Interviewer: The target is a DUF6378 domain-containing protein from unclassified Caudoviricetes: MSSKPLRDCCQTLDFLPHRDNCMTNKLEETMEERGNAYGEFSDIAELSQELKKMVFERDARSYSGSQMNATQREAVEMILHKIARAAVGDADHADNWHDIQGYAKLVEDRL

The starting design is a 72-residue minibinder: MVDESELDPDDLDTLRRFRAVLDQIKRVRAANGSPGSARALAEALDQVARLFARLLVRRRRAERAAAERDGS

Where do they meet?

Designer: Two binder helices cover a largely helical, hydrophobic surface that includes target Val55, Ile83, Trp97 and Ala104, with charges nearby at target Arg58 and Glu108. All structures and binding changes here are computed predictions, not laboratory measurements.

Interviewer: What does the first mutation, A44S, do?

Designer: Binder Ala44, in helix 2, rests against target Ile100 and Gln101. The mutation is predicted to strengthen binding, so this becomes the working design. Serine hydrogen-bonds to target Gln101 and the Trp97 backbone, probably satisfying polar groups while adding little bulk.

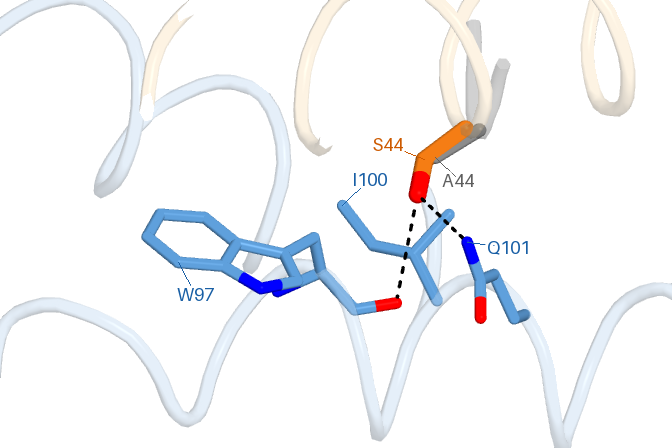
A44S near target Trp97, Ile100 and Gln101, with the old side chain gray, the new one orange and target residues blue. The close-ups each come from a single predicted structure, whose polar contacts are dashed; a bond that most other predictions lack is treated as absent in the text.

Interviewer: And Q47R, a turn further along?

Designer: Binder Gln47 lies against target Ala104. The variant underperforms badly in silico and is dropped. Arginine keeps that contact and pairs with target Glu108, but binder Glu63 loses its salt bridge to target Arg58. That exchange hardly explains so large a decline.

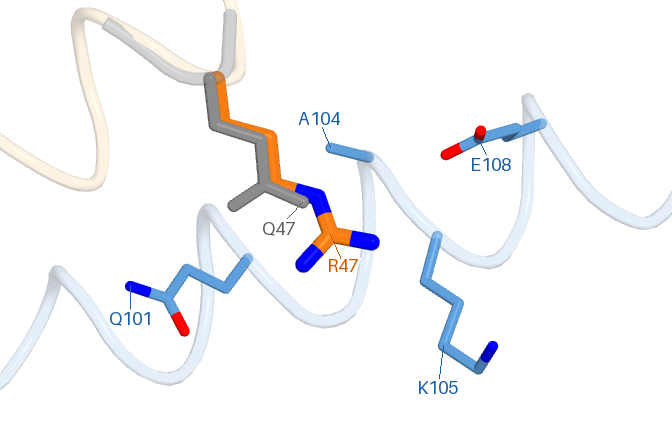
Q47R near target Ala104 and Glu108, with the old binder overlaid on the new pose.

Interviewer: How does D10E/R29V/G33A/A67R fare?

Designer: Binder Arg29, in helix 1, hydrogen-bonds to the backbone of target Ala86 and Ala87 but sits near the like-charged target Arg34. The other three have no stable contacts. The combination is predicted to bind more tightly, and all four mutations join the working design.

Binder Glu10 forms salt bridges with target Arg58 and Arg61, and binder Val29 meets target Ala91. Binder Ala33 only grazes the target, and Arg67 stays free. Better charge pairing and less repulsion may both help, but this trial cannot separate them.

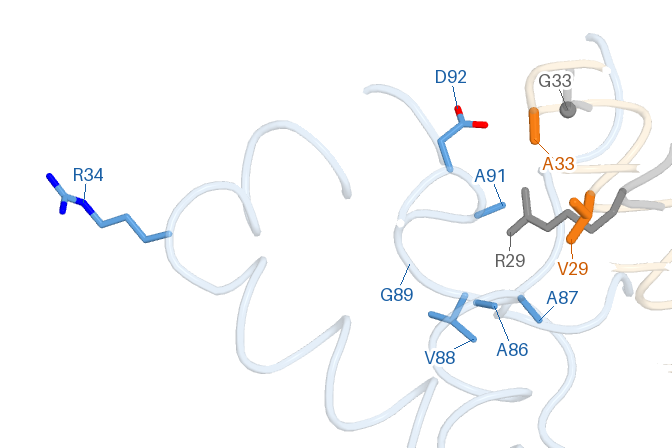
R29V and G33A near target Arg34, Ala87, Ala91 and Asp92.

Interviewer: What about L22Q/R58H/R59S/E63D?

Designer: Binder Leu22 brushes target Ile83. In helix 2, binder Arg58 bonds to the backbone of target Ser66 and Gln67, while binder Arg59 and Glu63 pair with target Asp59 and Arg58, respectively. By the model, this variant is far less likely to bind.

Binder Asp63 gains hydrogen bonds, but His58 and Ser59 give up the arginines' bonds, and binder Asp8 and Glu10 lose their bridges to target Arg58. Those losses plausibly outweigh the gains, though no single mutation can be blamed.

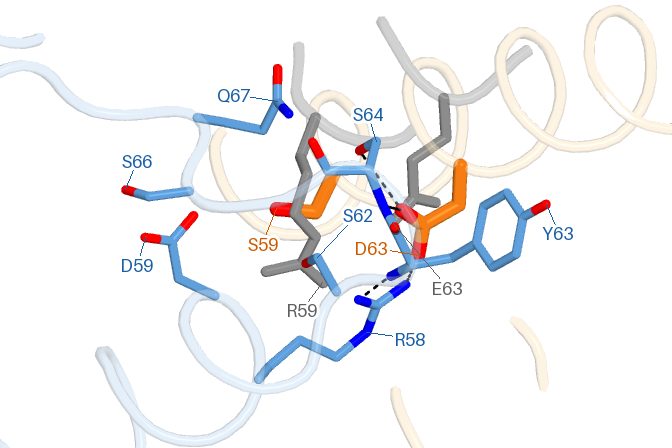
E63D and R59S near target Arg58, Asp59, Tyr63 and Ser64.

Interviewer: What happens with D8E?

Designer: Binder Asp8, in the loop before helix 1, forms a salt bridge with target Arg58. Lengthening it is predicted to weaken binding greatly. Glutamate finds no lasting partner, suggesting that the charge needs precise placement.

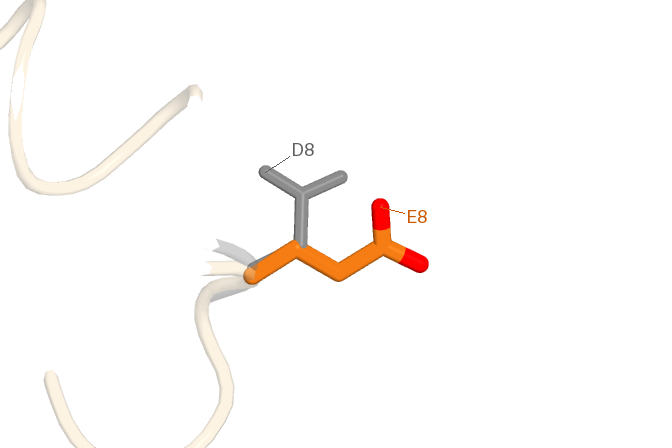
D8E with the old binder overlaid on the new pose and no target residue close enough to draw.

Interviewer: And R58E on the binder?

Designer: That arginine donates hydrogen bonds to the backbone of target Ser66 and Gln67. The variant is predicted to bind far more weakly. Glutamate makes no steady contact, presumably because it cannot donate to backbone carbonyls, and two salt bridges to the target's own Arg58 also disappear.

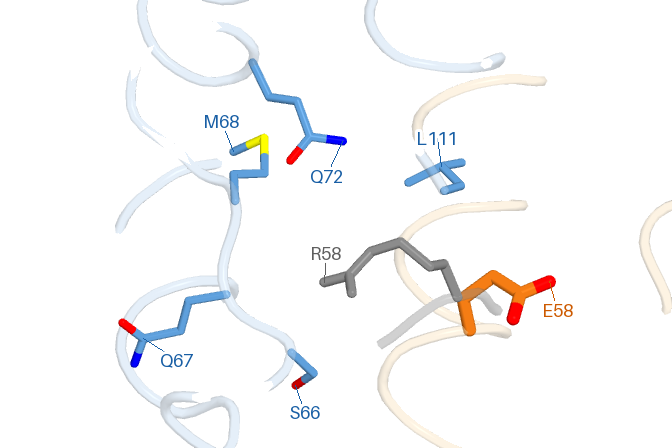
R58E near target Ser66, Gln67 and Leu111.

Interviewer: How about L55F?

Designer: Binder Leu55, in helix 2, nestles against target Gln72. In silico, phenylalanine underperforms by a wide margin. It only skims target Leu111, and binder Phe18 loses contact with target Val55. The ring may be too bulky, shifting the binder.

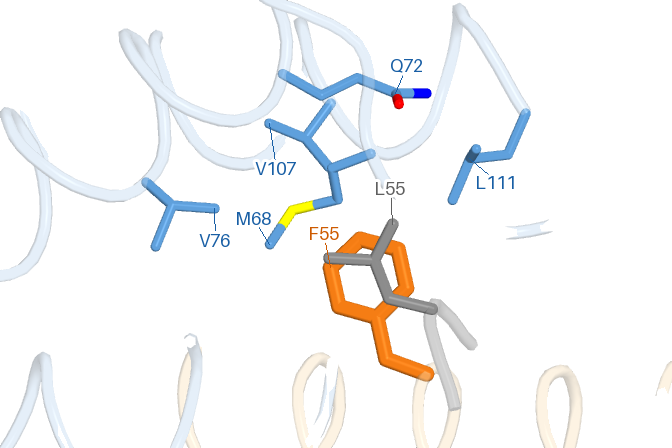
L55F near target Met68, Gln72 and Leu111.

Interviewer: What does reverting with E10D show?

Designer: Binder Glu10 bridges target Arg58 and Arg61. The reversion makes the design much less likely to bind, by the model, so glutamate stays. Aspartate holds neither arginine, which suggests that the extra methylene supplies necessary reach.

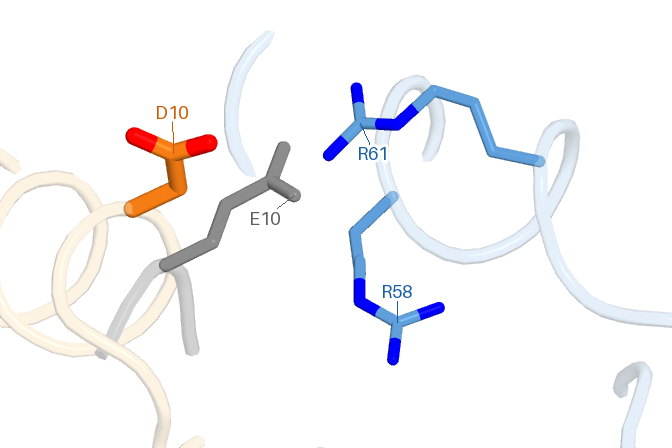
E10D near target Arg58 and Arg61.

Interviewer: And L51R?

Designer: Binder Leu51, midway along helix 2, contacts target Ala104, Val107 and Glu108. Arginine is predicted to weaken binding severely. The model cannot place this variant reliably, so its contacts are unknown. Forcing a charge onto a mostly nonpolar patch is a plausible cause.

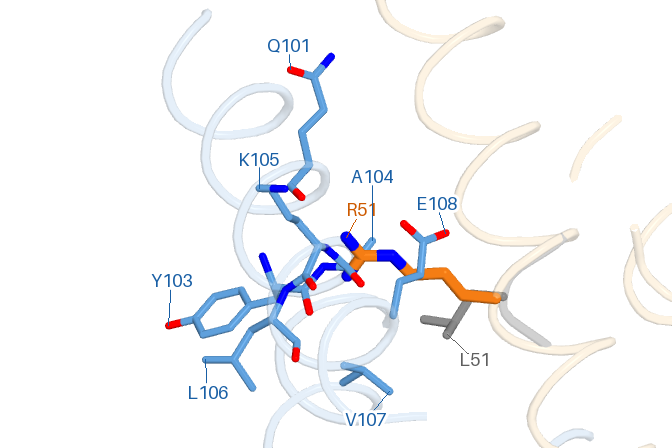
L51R overlaid on the earlier design's pose, near target Ala104, Val107 and Glu108.

Interviewer: What comes of L41A?

Designer: Binder Leu41, early in helix 2, leans on target Trp97. Alanine outperforms it in silico and enters the working design. It still touches that tryptophan, which binder Val29 now reaches too, while binder Ser37 and Ser44 gain hydrogen bonds to the target backbone. A smaller side chain may let its neighbors settle closer.

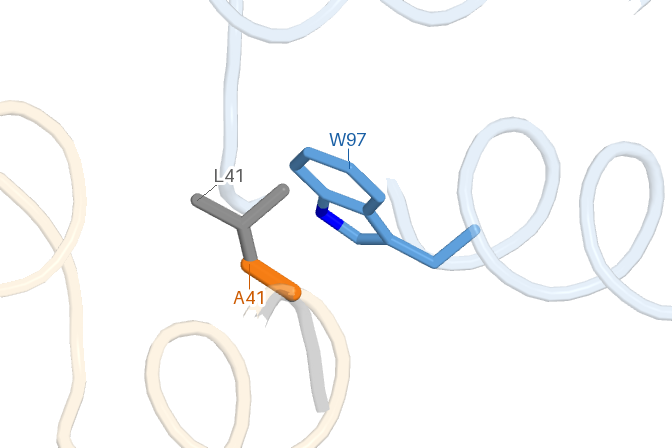
L41A beside target Trp97.

Interviewer: How does A40H/Q47F/L55N/E63T compare?

Designer: Binder Ala40 touches target Trp97, binder Gln47 bonds to target Glu108, and binder Leu55 sits against target Met68 and Gln72. Binder Glu63 makes only glancing contact. By the model, the set is far less likely to bind, and no trustworthy arrangement emerges. Losing both a hydrogen bond and leucine's packing could contribute, but the effects are entangled.

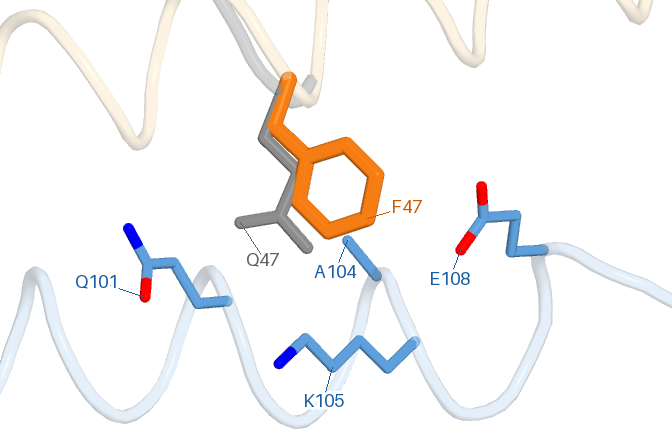
Q47F near target Gln101, Ala104, Lys105 and Glu108.

Interviewer: What about L55I?

Designer: Binder Leu55 again starts against target Met68 and Gln72. Its isomer is predicted to bind more weakly. Isoleucine contacts target Leu111 instead, so, as with phenylalanine, hydrophobicity seems insufficient without leucine's shape.

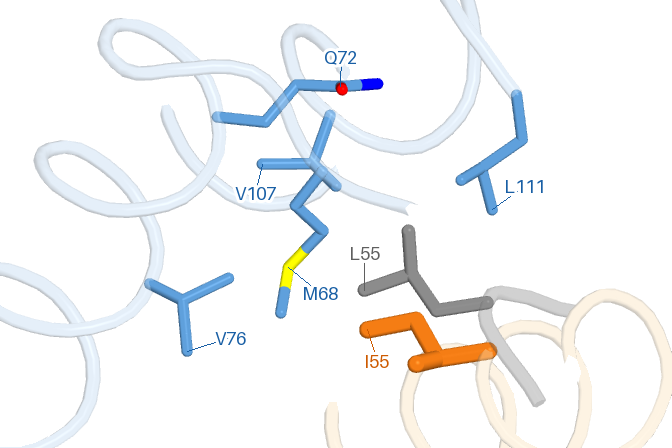
L55I near target Met68, Gln72 and Leu111.

Interviewer: And E10K/V21M/A40N/E43K?

Designer: Binder Glu10 pairs with target Arg58 and Arg61, and binder Ala40 touches target Trp97. Binder Val21 grazes target Leu51 and Met54, as binder Glu43 does target Gln101. Together the mutations underperform in silico. Binder Met21 and Lys43 pack more fully and Asn40 keeps the tryptophan contact, but binder Lys10 sits near target Arg61. That repulsion may outweigh the added packing, although it is not isolated here.

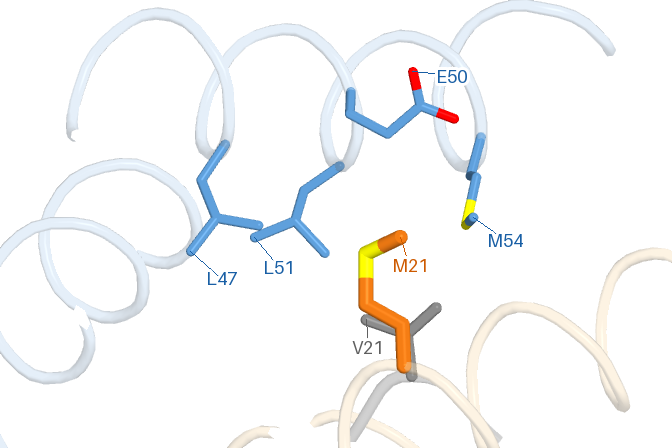
V21M near target Glu50, Leu51 and Met54.

Interviewer: What does R58Y do?

Designer: In the working design, binder Arg58 bonds to the backbone of target Ser66. Tyrosine is predicted to weaken binding. Like histidine earlier, it lies against target Leu111, apparently a poor substitute for the backbone bond.

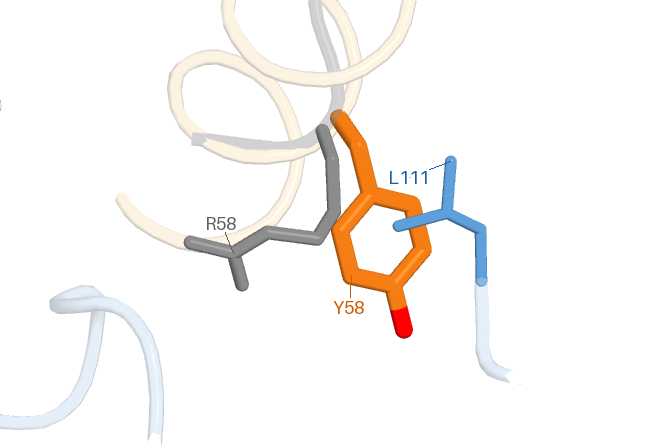
R58Y near target Leu111, with the old binder overlaid on the new pose.

Interviewer: How does F52W turn out?

Designer: Binder Phe52, in helix 2, rests on target Val55. With tryptophan, the design is predicted to bind much more weakly. The larger ring keeps that contact and reaches target Arg58, which loses its bridges to binder Asp8 and Glu10. It may crowd the arginine away from those partners.

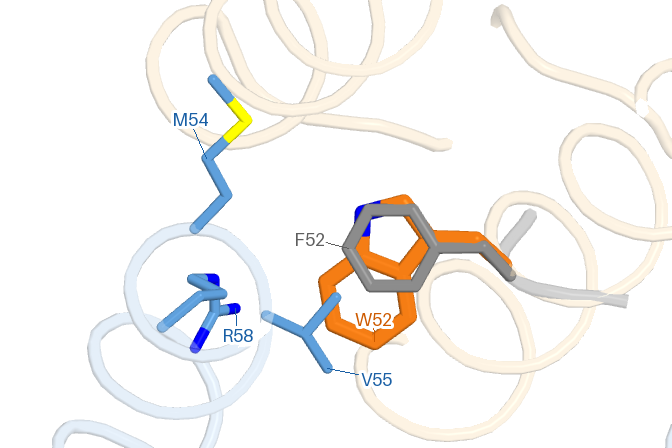
F52W near target Met54, Val55 and Arg58.

Interviewer: And S34N/A41M/L51R/L55V?

Designer: Binder Ser34, in the loop between the helices, hydrogen-bonds to target Asp92. Binder Ala41, Leu51 and Leu55 cover the patches around target Trp97, Val107 and Met68, respectively. This variant underperforms heavily in silico, and its placement is too uncertain to read contacts. L51R did likewise alone and may be enough to explain it.

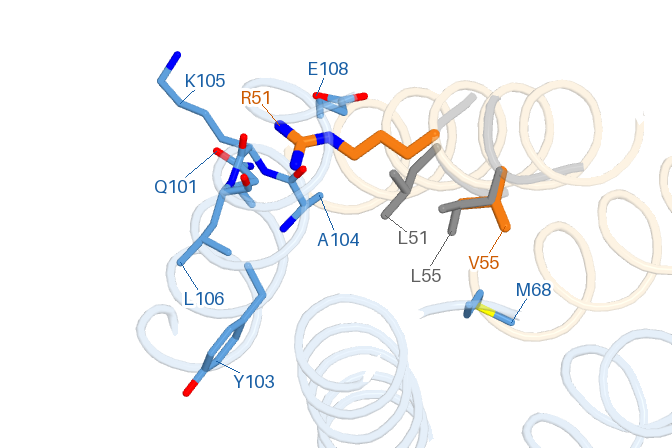
L51R and L55V overlaid on the earlier design's pose, near target Met68, Ala104 and Glu108.

Interviewer: What about E43L?

Designer: Binder Glu43, in helix 2, scarcely reaches target Gln101. The mutant is less likely to bind, by the model. Leucine finds no regular partner, and binder Glu10 loses its bridge to target Arg58. The local contacts do not explain this result.

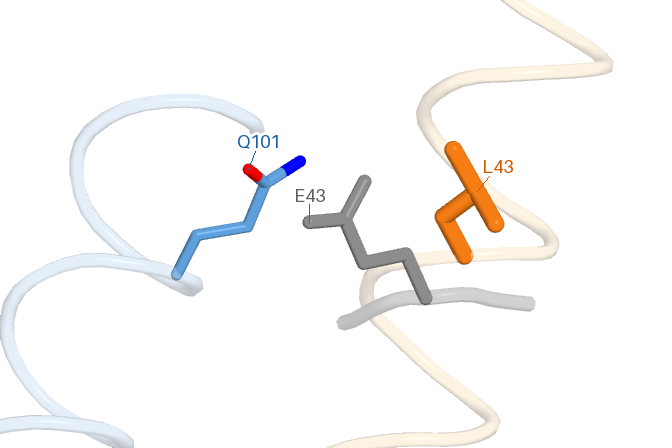
E43L near target Gln101.

Interviewer: Which design comes out best overall?

Designer: The one carrying D10E/R29V/G33A/L41A/S44 in place of Ala44, plus A67R. It has a confidently modelled interface and is predicted to bind far more tightly than the start: MVDESELDPEDLDTLRRFRAVLDQIKRVVAANASPGSARAAAESLDQVARLFARLLVRRRRAERAARERDGS

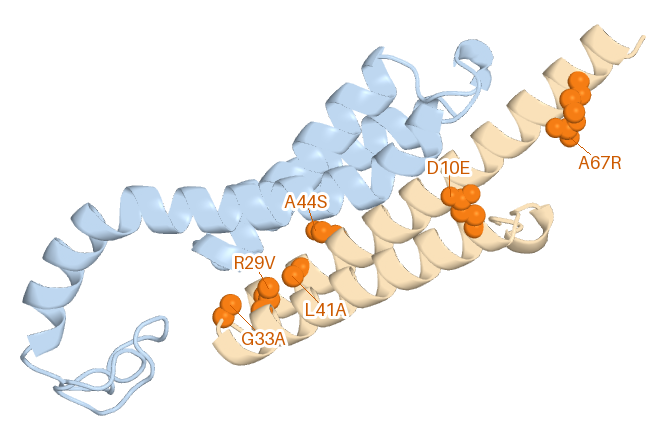
The final complex, with the target pale blue, the binder pale orange and side chains that differ from the start as orange spheres.

Interviewer: So what does this target want from a binder?

Designer: The predictions favor a closely fitted hydrophobic core. Binder Phe52 sits on target Val55, binder Leu51 on target Ala104 and Val107, and binder Leu55 against target Met68 and Gln72. Binder Phe18, Leu45 and Val48 also pack into the interface, though no trial varies them. Beside target Trp97, small binder residues are favored: alanine at 41 and a hydrogen-bonding serine at 44.

Around that core, the predictions favor polar groups with suitable reach. Binder Asp8, Glu10 and Asp11 gather around target Arg58, with Glu10 also engaging target Arg61. Binder Arg58 bonds to the target backbone at Ser66, binder Arg59 pairs with target Asp59, and binder Gln47 bonds to target Glu108.

On the binder, they argue against swapping the acid lengths at 8 and 10, placing arginine at 47 or 51, enlarging Phe52, or replacing Leu55 or Arg58. A new contact often comes with losses elsewhere, so each mutation is best judged across the whole interface.